# Designing a nanobody against a sigma subunit

The target is a specialized sigma subunit of DNA-directed RNA polymerase from Pseudonocardiaceae, possibly just one domain of it. The binder is a 121-residue nanobody, numbered sequentially rather than by an antibody scheme.

Target sequence: MSYTVDVSRADKVWHVHVVEIDRVTQARTLAEVPEMAIDLIYIMTGESDAALDVEVDLPETAAKHLAEARRLRRVESEARSAAATELREAAVELKRQGLSMRDLGDAIGVSHQRASQLTSGRT

Starting binder: QVQLVETGGGSVQAGDSLTLSCAASERTLSDYYMGWYRQVPGKEREPVAALNPSGDIANYADSVEGRFTISRDNAKNTMYLRMSSLKPEDTAVYYCAAIERSRRGTYTDYWGQGTQVTVSS

In silico complex, binder last:
Amino acid sequence: MSYTVDVSRADKVWHVHVVEIDRVTQARTLAEVPEMAIDLIYIMTGESDAALDVEVDLPETAAKHLAEARRLRRVESEARSAAATELREAAVELKRQGLSMRDLGDAIGVSHQRASQLTSGRT
Amino acid sequence: QVQLVETGGGSVQAGDSLTLSCAASERTLSDYYMGWYRQVPGKEREPVAALNPSGDIANYADSVEGRFTISRDNAKNTMYLRMSSLKPEDTAVYYCAAIERSRRGTYTDYWGQGTQVTVSS
Repeated sequence: MSYTVDVSRADKVWHVHVVEIDRVTQARTLAEVPEMAIDLIYIMTGESDAALDVEVDLPETAAKHLAEARRLRRVESEARSAAATELREAAVELKRQGLSMRDLGDAIGVSHQRASQLTSGRT
Repeated sequence: QVQLVETGGGSVQAGDSLTLSCAASERTLSDYYMGWYRQVPGKEREPVAALNPSGDIANYADSVEGRFTISRDNAKNTMYLRMSSLKPEDTAVYYCAAIERSRRGTYTDYWGQGTQVTVSS
């Protein structure tokens, strides 16, 4: 059975509410939350290894910053992928012009082993 | 290894109060979820009350909420169940339990021998 675990900050601890059984516990850290919730479910129902859907209630300002950080990380990932594509295109063009793998690697700033990988069609 | 001994059971009338005690051999009660369970012959053992390891959050079965209170005295290494407004339906063998979760996510339950509580109407 899957359980909804609502988590919120209360002073120095995390308040942990297991919705379907309407019972509470606490955790010192967010990392402890799954274990504390599973233990509470076991104690109150006898179910072991319950599946959890953990929802952490963050302050709105923190939630906004976190959402923006995630967006920027996605942009970074896309840019890294695009840069890798451009590097590969450069390597392929230099190989077509007849550069050795050593010279090709030196020209684009990678090892000759990596240069060979870039020009073999390997992604 | 935890050894648990329940005391305080007995026969009472409906509406009476009774306090159960659970003495533990282990001096670190704060390492376990501790609780009271009860069993009526022919039925499964059911949770009554549980106390988290830090001792500041208690959970109760709906049938006893508002009437029973779980508590712990770490200096005496003893857990209590204060039962008030007892009903015939509370008649059962009451067990003290200590519950430990391994790092692999399995549980080890340590049980006492049980103490009989009988509530006459």

All structures and outcomes here are computed, not measured.

The site joins a strand, target R23 to Q26, to a helical face bearing acidic E35 and D39 and the more hydrophobic L40, Y42, I43 and M44. The binder's CDR2 lies along the strand, while CDR1 and CDR3 meet the helix. Each candidate is built from, and compared with, the best design so far, called the parent.

## 1. N52R+Y107N

Assuming the binder acquires N52R+Y107N, the complex is predicted to be less stable. In the parent, N52 in CDR2 only grazes target Q26, while Y107 in CDR3 hydrogen-bonds to target D39 and rests against Y42 and S48. The candidate has no reliable pose. Losing the ring may matter, as may crowding by arginine. The starting design remains the parent.

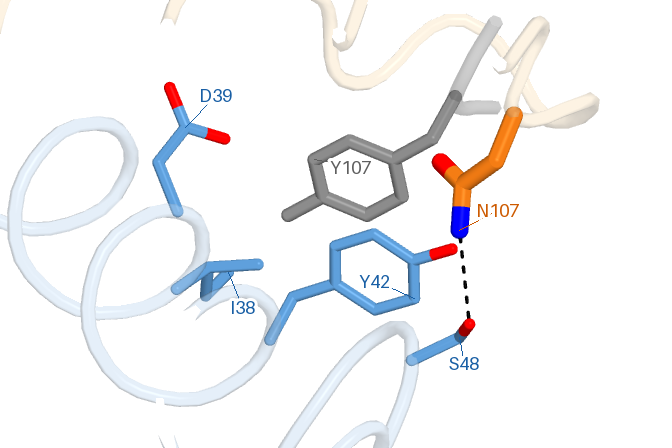
Y107N beside target D39, Y42 and S48, with the old side chain gray, the new one orange and target residues blue. These views use one predicted model apiece and draw its polar contacts as dashes; the discussion ignores those that don't recur across predictions.

## 2. I57N+R101H

With I57N+R101H, the candidate is predicted to bind less well than the parent. I57 in CDR2 lies against target V24, T25 and Q26, and R101 in CDR3 touches target E35 and forms a salt bridge with D39. Histidine is shorter and mostly neutral, so it probably cannot replace that bridge. No dependable pose emerges, and both changes are dropped.

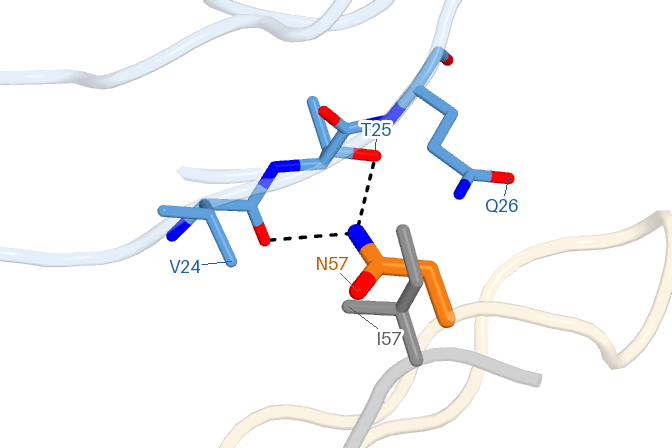
I57N beside target V24, T25 and Q26.

## 3. Y33G+S54E

The Y33G+S54E variant is modelled as a weaker binder. Glycine removes the CDR1 ring that covers target D39 and I43, while glutamate adds charge where CDR2's S54 brushes target Q26. With the pose uncertain, we cannot tell which matters. The parent stays.

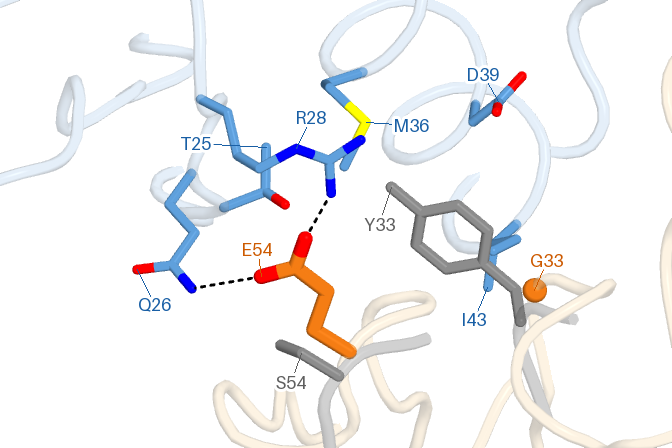
Y33G+S54E near target Q26, R28, D39 and I43.

## 4. N59R+I99V+R101P

When you put N59R+I99V+R101P into the binder, predicted affinity falls. N59 in CDR2 hydrogen-bonds to the backbone of target V24 and fits among R23, L40 and M44, where arginine may be too large. In CDR3, valine shortens a side chain touching target Y42, and proline removes the charge facing D39. The candidate cannot be placed reliably and is set aside.

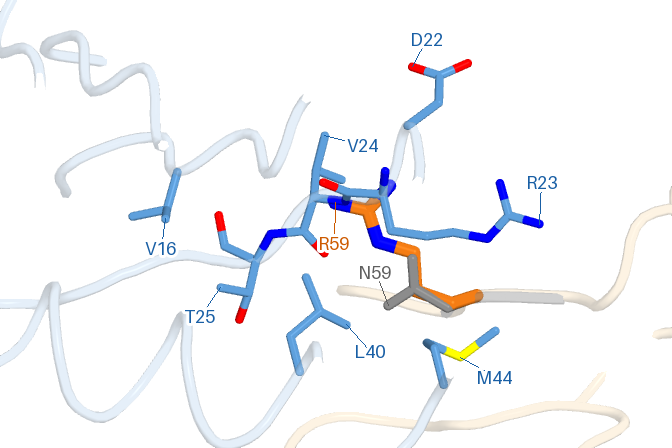
N59R near target R23, V24, L40 and M44, with the variant laid onto the parent's pose.

## 5. I57P+R101G

Should the binder take on I57P+R101G, we expect a less stable complex. Proline constrains the backbone beside the target strand, and glycine deletes the side chain that pairs with target D39. Either could explain why no clear pose is found. Neither is kept.

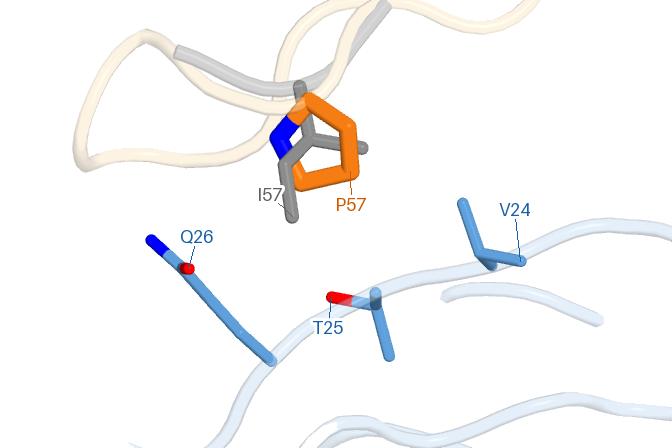
I57P beside target V24, T25 and Q26.

## 6. I57V+R101I

With I57V+R101I, predicted binding ranks below the parent's. Valine preserves the branched, nonpolar character that meets the target strand, whereas isoleucine offers no charge to target D39. Suspicion for the unresolved pose therefore falls on losing R101, though that change is not isolated. The parent stands.

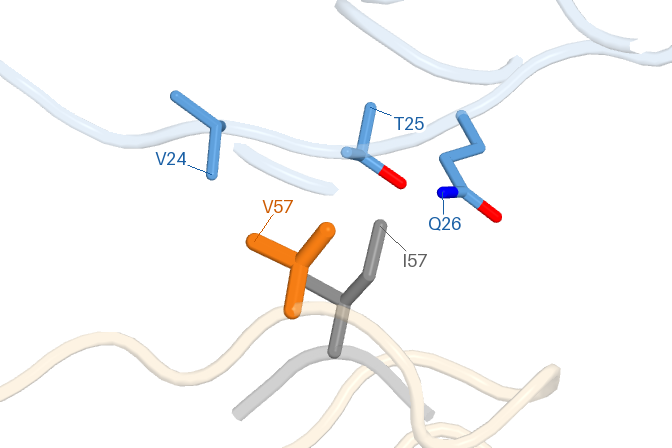
I57V beside target V24, T25 and Q26.

## 7. Y33T+M34L

Modelled with the target, Y33T+M34L appears to bind more weakly. Binder M34 in CDR1 has no lasting target contact, so leucine would probably act through the loop's shape. Threonine may be too short to cover target D39 and I43 as tyrosine does. There is no trustworthy pose, and the pair is discarded.

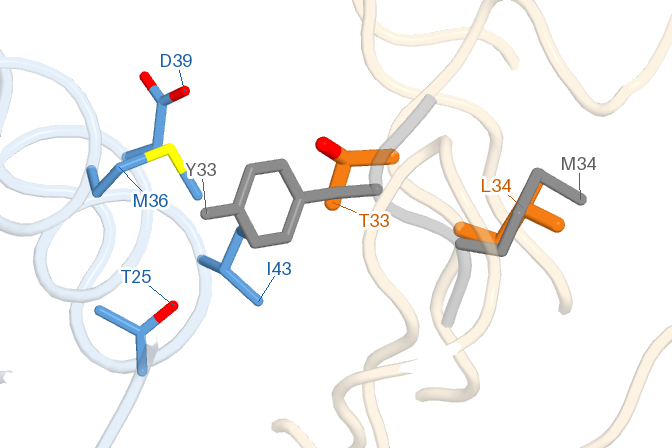
Y33T+M34L near target M36, D39 and I43.

## 8. Y33S+I99V

Put Y33S+I99V into the binder and computed affinity drops. Both changes shrink side chains facing the target helix, Y33 at D39 and I43, and I99 at Y42. The pose is again uncertain, which suggests, alongside glycine and threonine, that position 33 needs some reach. The parent is retained.

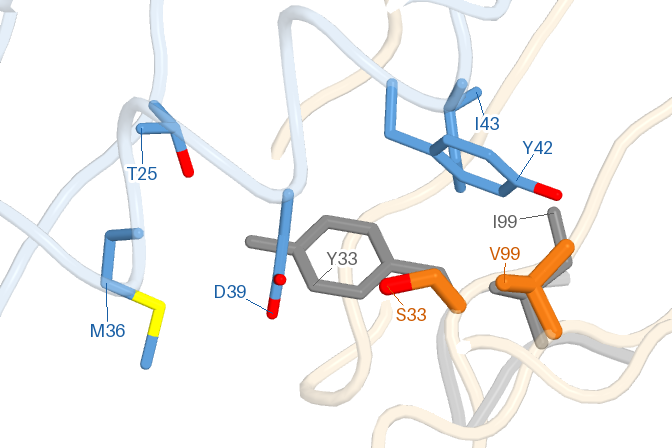
Y33S+I99V near target D39, Y42 and I43.

## 9. Y33I+Y107F

Given Y33I+Y107F, the complex is predicted to be about as stable as before. I33 still touches target D39 and I43. F107 loses the hydrogen bond to target D39 but keeps the ring's contacts and adds I38. Here neither tyrosine seems essential, provided enough bulk remains. With no gain, the parent stays.

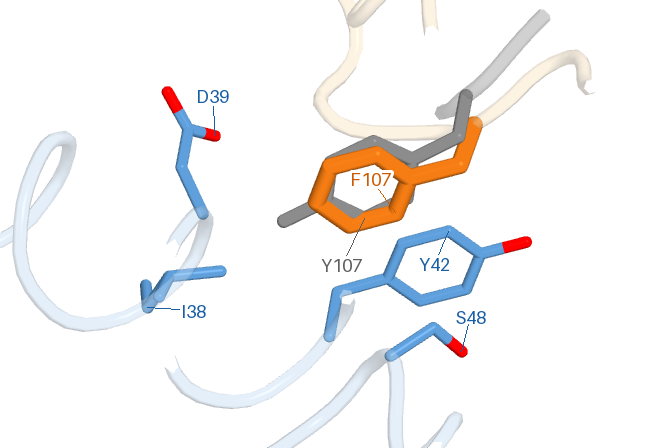
Y107F beside target I38, D39, Y42 and S48.

## 10. I57F+R101W

With I57F+R101W, the candidate is expected to bind less well than the parent. Large rings replace the isoleucine on the target strand and the arginine at target D39. Crowding or lost charge could explain the lack of a settled pose, and both changes are abandoned.

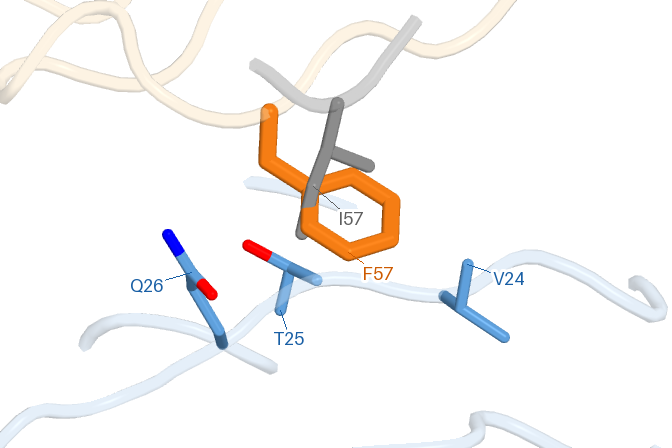
I57F beside target V24, T25 and Q26.

## 11. S54V+I57S

The S54V+I57S variant is modelled as a stronger binder. Where S54 scarcely reached target Q26, V54 presses against Q26 and R28. S57 gives up most of isoleucine's contact with the strand, but binder N52 now hydrogen-bonds to target T25 and the backbone of V24. CDR2 may be settling differently, through either change or both. This candidate becomes the parent.

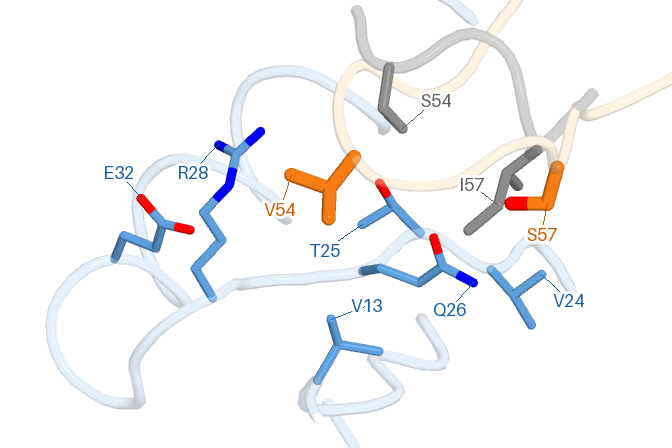
S54V+I57S near target V24, T25, Q26 and R28.

## 12. Y33K+Y107R

When you introduce Y33K+Y107R, predicted affinity rises sharply. In this parent, both tyrosines hydrogen-bond to target D39. K33 instead forms salt bridges with target E35 and D39 and lies against M36. R107 leaves D39, stays on target Y42 and hydrogen-bonds to S48. Binder I99 gains contact with target I43, while R101 loses a salt bridge to E35.

Added positive charge plausibly suits this acidic helix, although the changes share the credit. Both pass into the new parent.

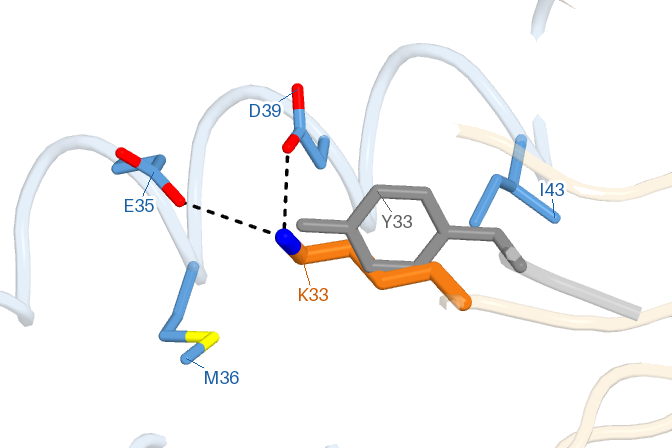
Y33K beside target E35, M36, D39 and I43.

## 13. N52M+S57V+I99V

Assuming the binder gains N52M+S57V+I99V, the modelled complex is more stable. M52 gives up asparagine's hydrogen bonds but reaches from target T25 to M36 and L40. V57 exchanges a hydrogen bond with target Q26 for packing along V24 to Q26, and V99 keeps its contacts with target Y42 and I43. Binder A50 now meets target I43 and M44, and N59 meets L40, while binder V54 loses touch with target V13.

Burying nonpolar surface seems to outweigh the lost hydrogen bonds. All three changes carry forward, including valines at 57 and 99 that fared poorly in other combinations.

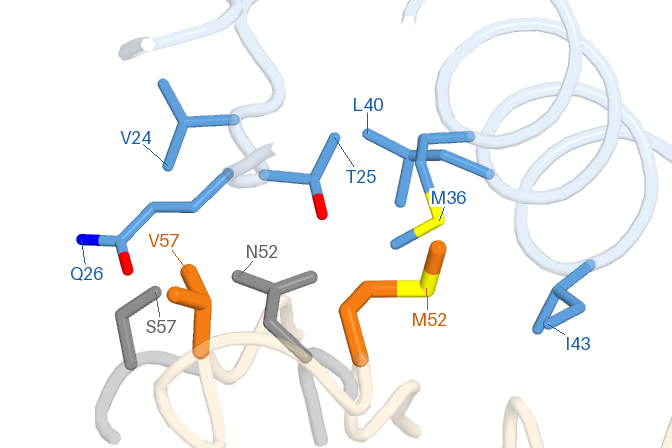
N52M+S57V near target V24, T25, Q26, M36 and L40.

## 14. G35V+R107L

With G35V+R107L, the candidate is predicted to fall below the parent as a binder. Binder G35 in CDR1 hardly reaches target I43. Valine makes firm contact, as K33 now does, but binder Y37 and A50 lose their hold on I43, including Y37's hydrogen bond to its backbone. L107 keeps target Y42 but cannot hydrogen-bond to S48. The new bulk may displace better contacts. The parent stays.

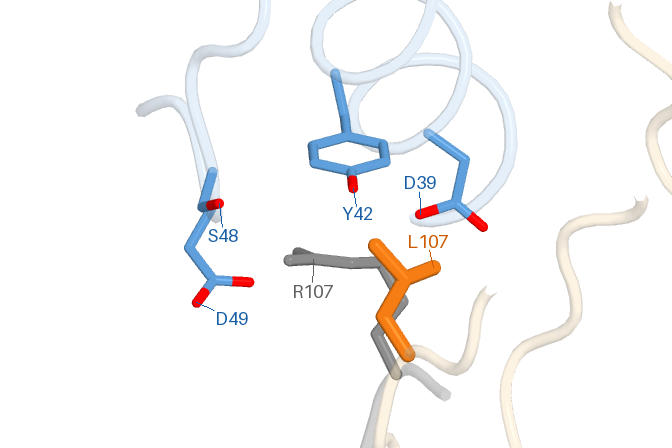
R107L near target D39, Y42, S48 and D49.

## 15. K33S+G35T+A50I

The K33S+G35T+A50I variant is computed to be a weaker binder. S33 loses the salt bridges to target E35 and D39, although binder R107 picks one up with D39. T35 touches target I43, and I50 in CDR2 meets I43 and M44 as alanine did. Meanwhile, binder Y37 stops packing against I43, and N59 loses L40 and M44. Lost charge and crowding may both contribute, and none of these changes is kept.

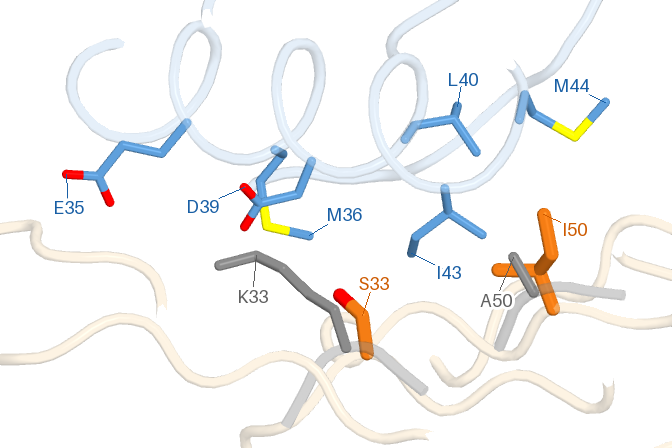
A50I and K33S near target E35, D39, I43 and M44.

## What the predictions favor

The best design overall is candidate 13, which carries Y33K+N52M+S54V+I57V+I99V+Y107R relative to the start. It is predicted to bind far better, with a confidently modelled interface.

Final binder: QVQLVETGGGSVQAGDSLTLSCAASERTLSDYKMGWYRQVPGKEREPVAALMPVGDVANYADSVEGRFTISRDNAKNTMYLRMSSLKPEDTAVYYCAAVERSRRGTRTDYWGQGTQVTVSS

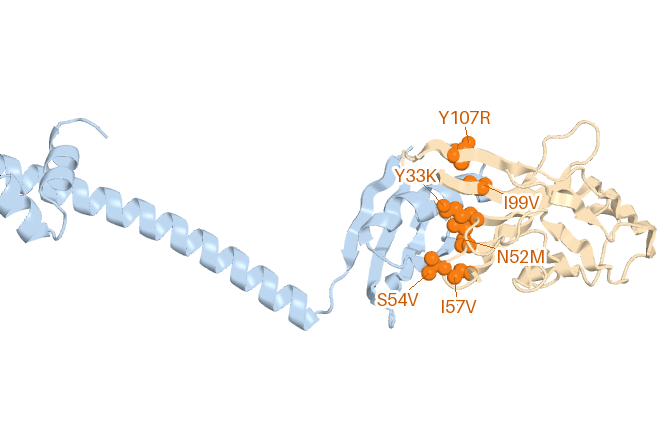
The final complex, with the target pale blue, the binder pale orange and side chains that differ from the start as orange spheres.

At the target's acidic patch, the predictions favor long, positive side chains: binder K33 pairs with E35 and D39, and R101 with D39 and D49. Around target Y42 they favor binder V99, R107 and D109, combining packing with hydrogen bonds.

Along the strand and neighboring helix, they favor moderate nonpolar side chains, with binder M52 reaching target M36 and L40, and V54 and V57 flanking Q26. Polar anchors persist from the start: binder N59 to the backbone of target V24, Y37 to that of I43, and Y60 and D62 to R23.

The predictions argue against replacing binder R101, putting a small residue at 33, or enlarging G35 and A50 beside target I43. Each of these was tried only alongside other changes, so each warning remains an inference.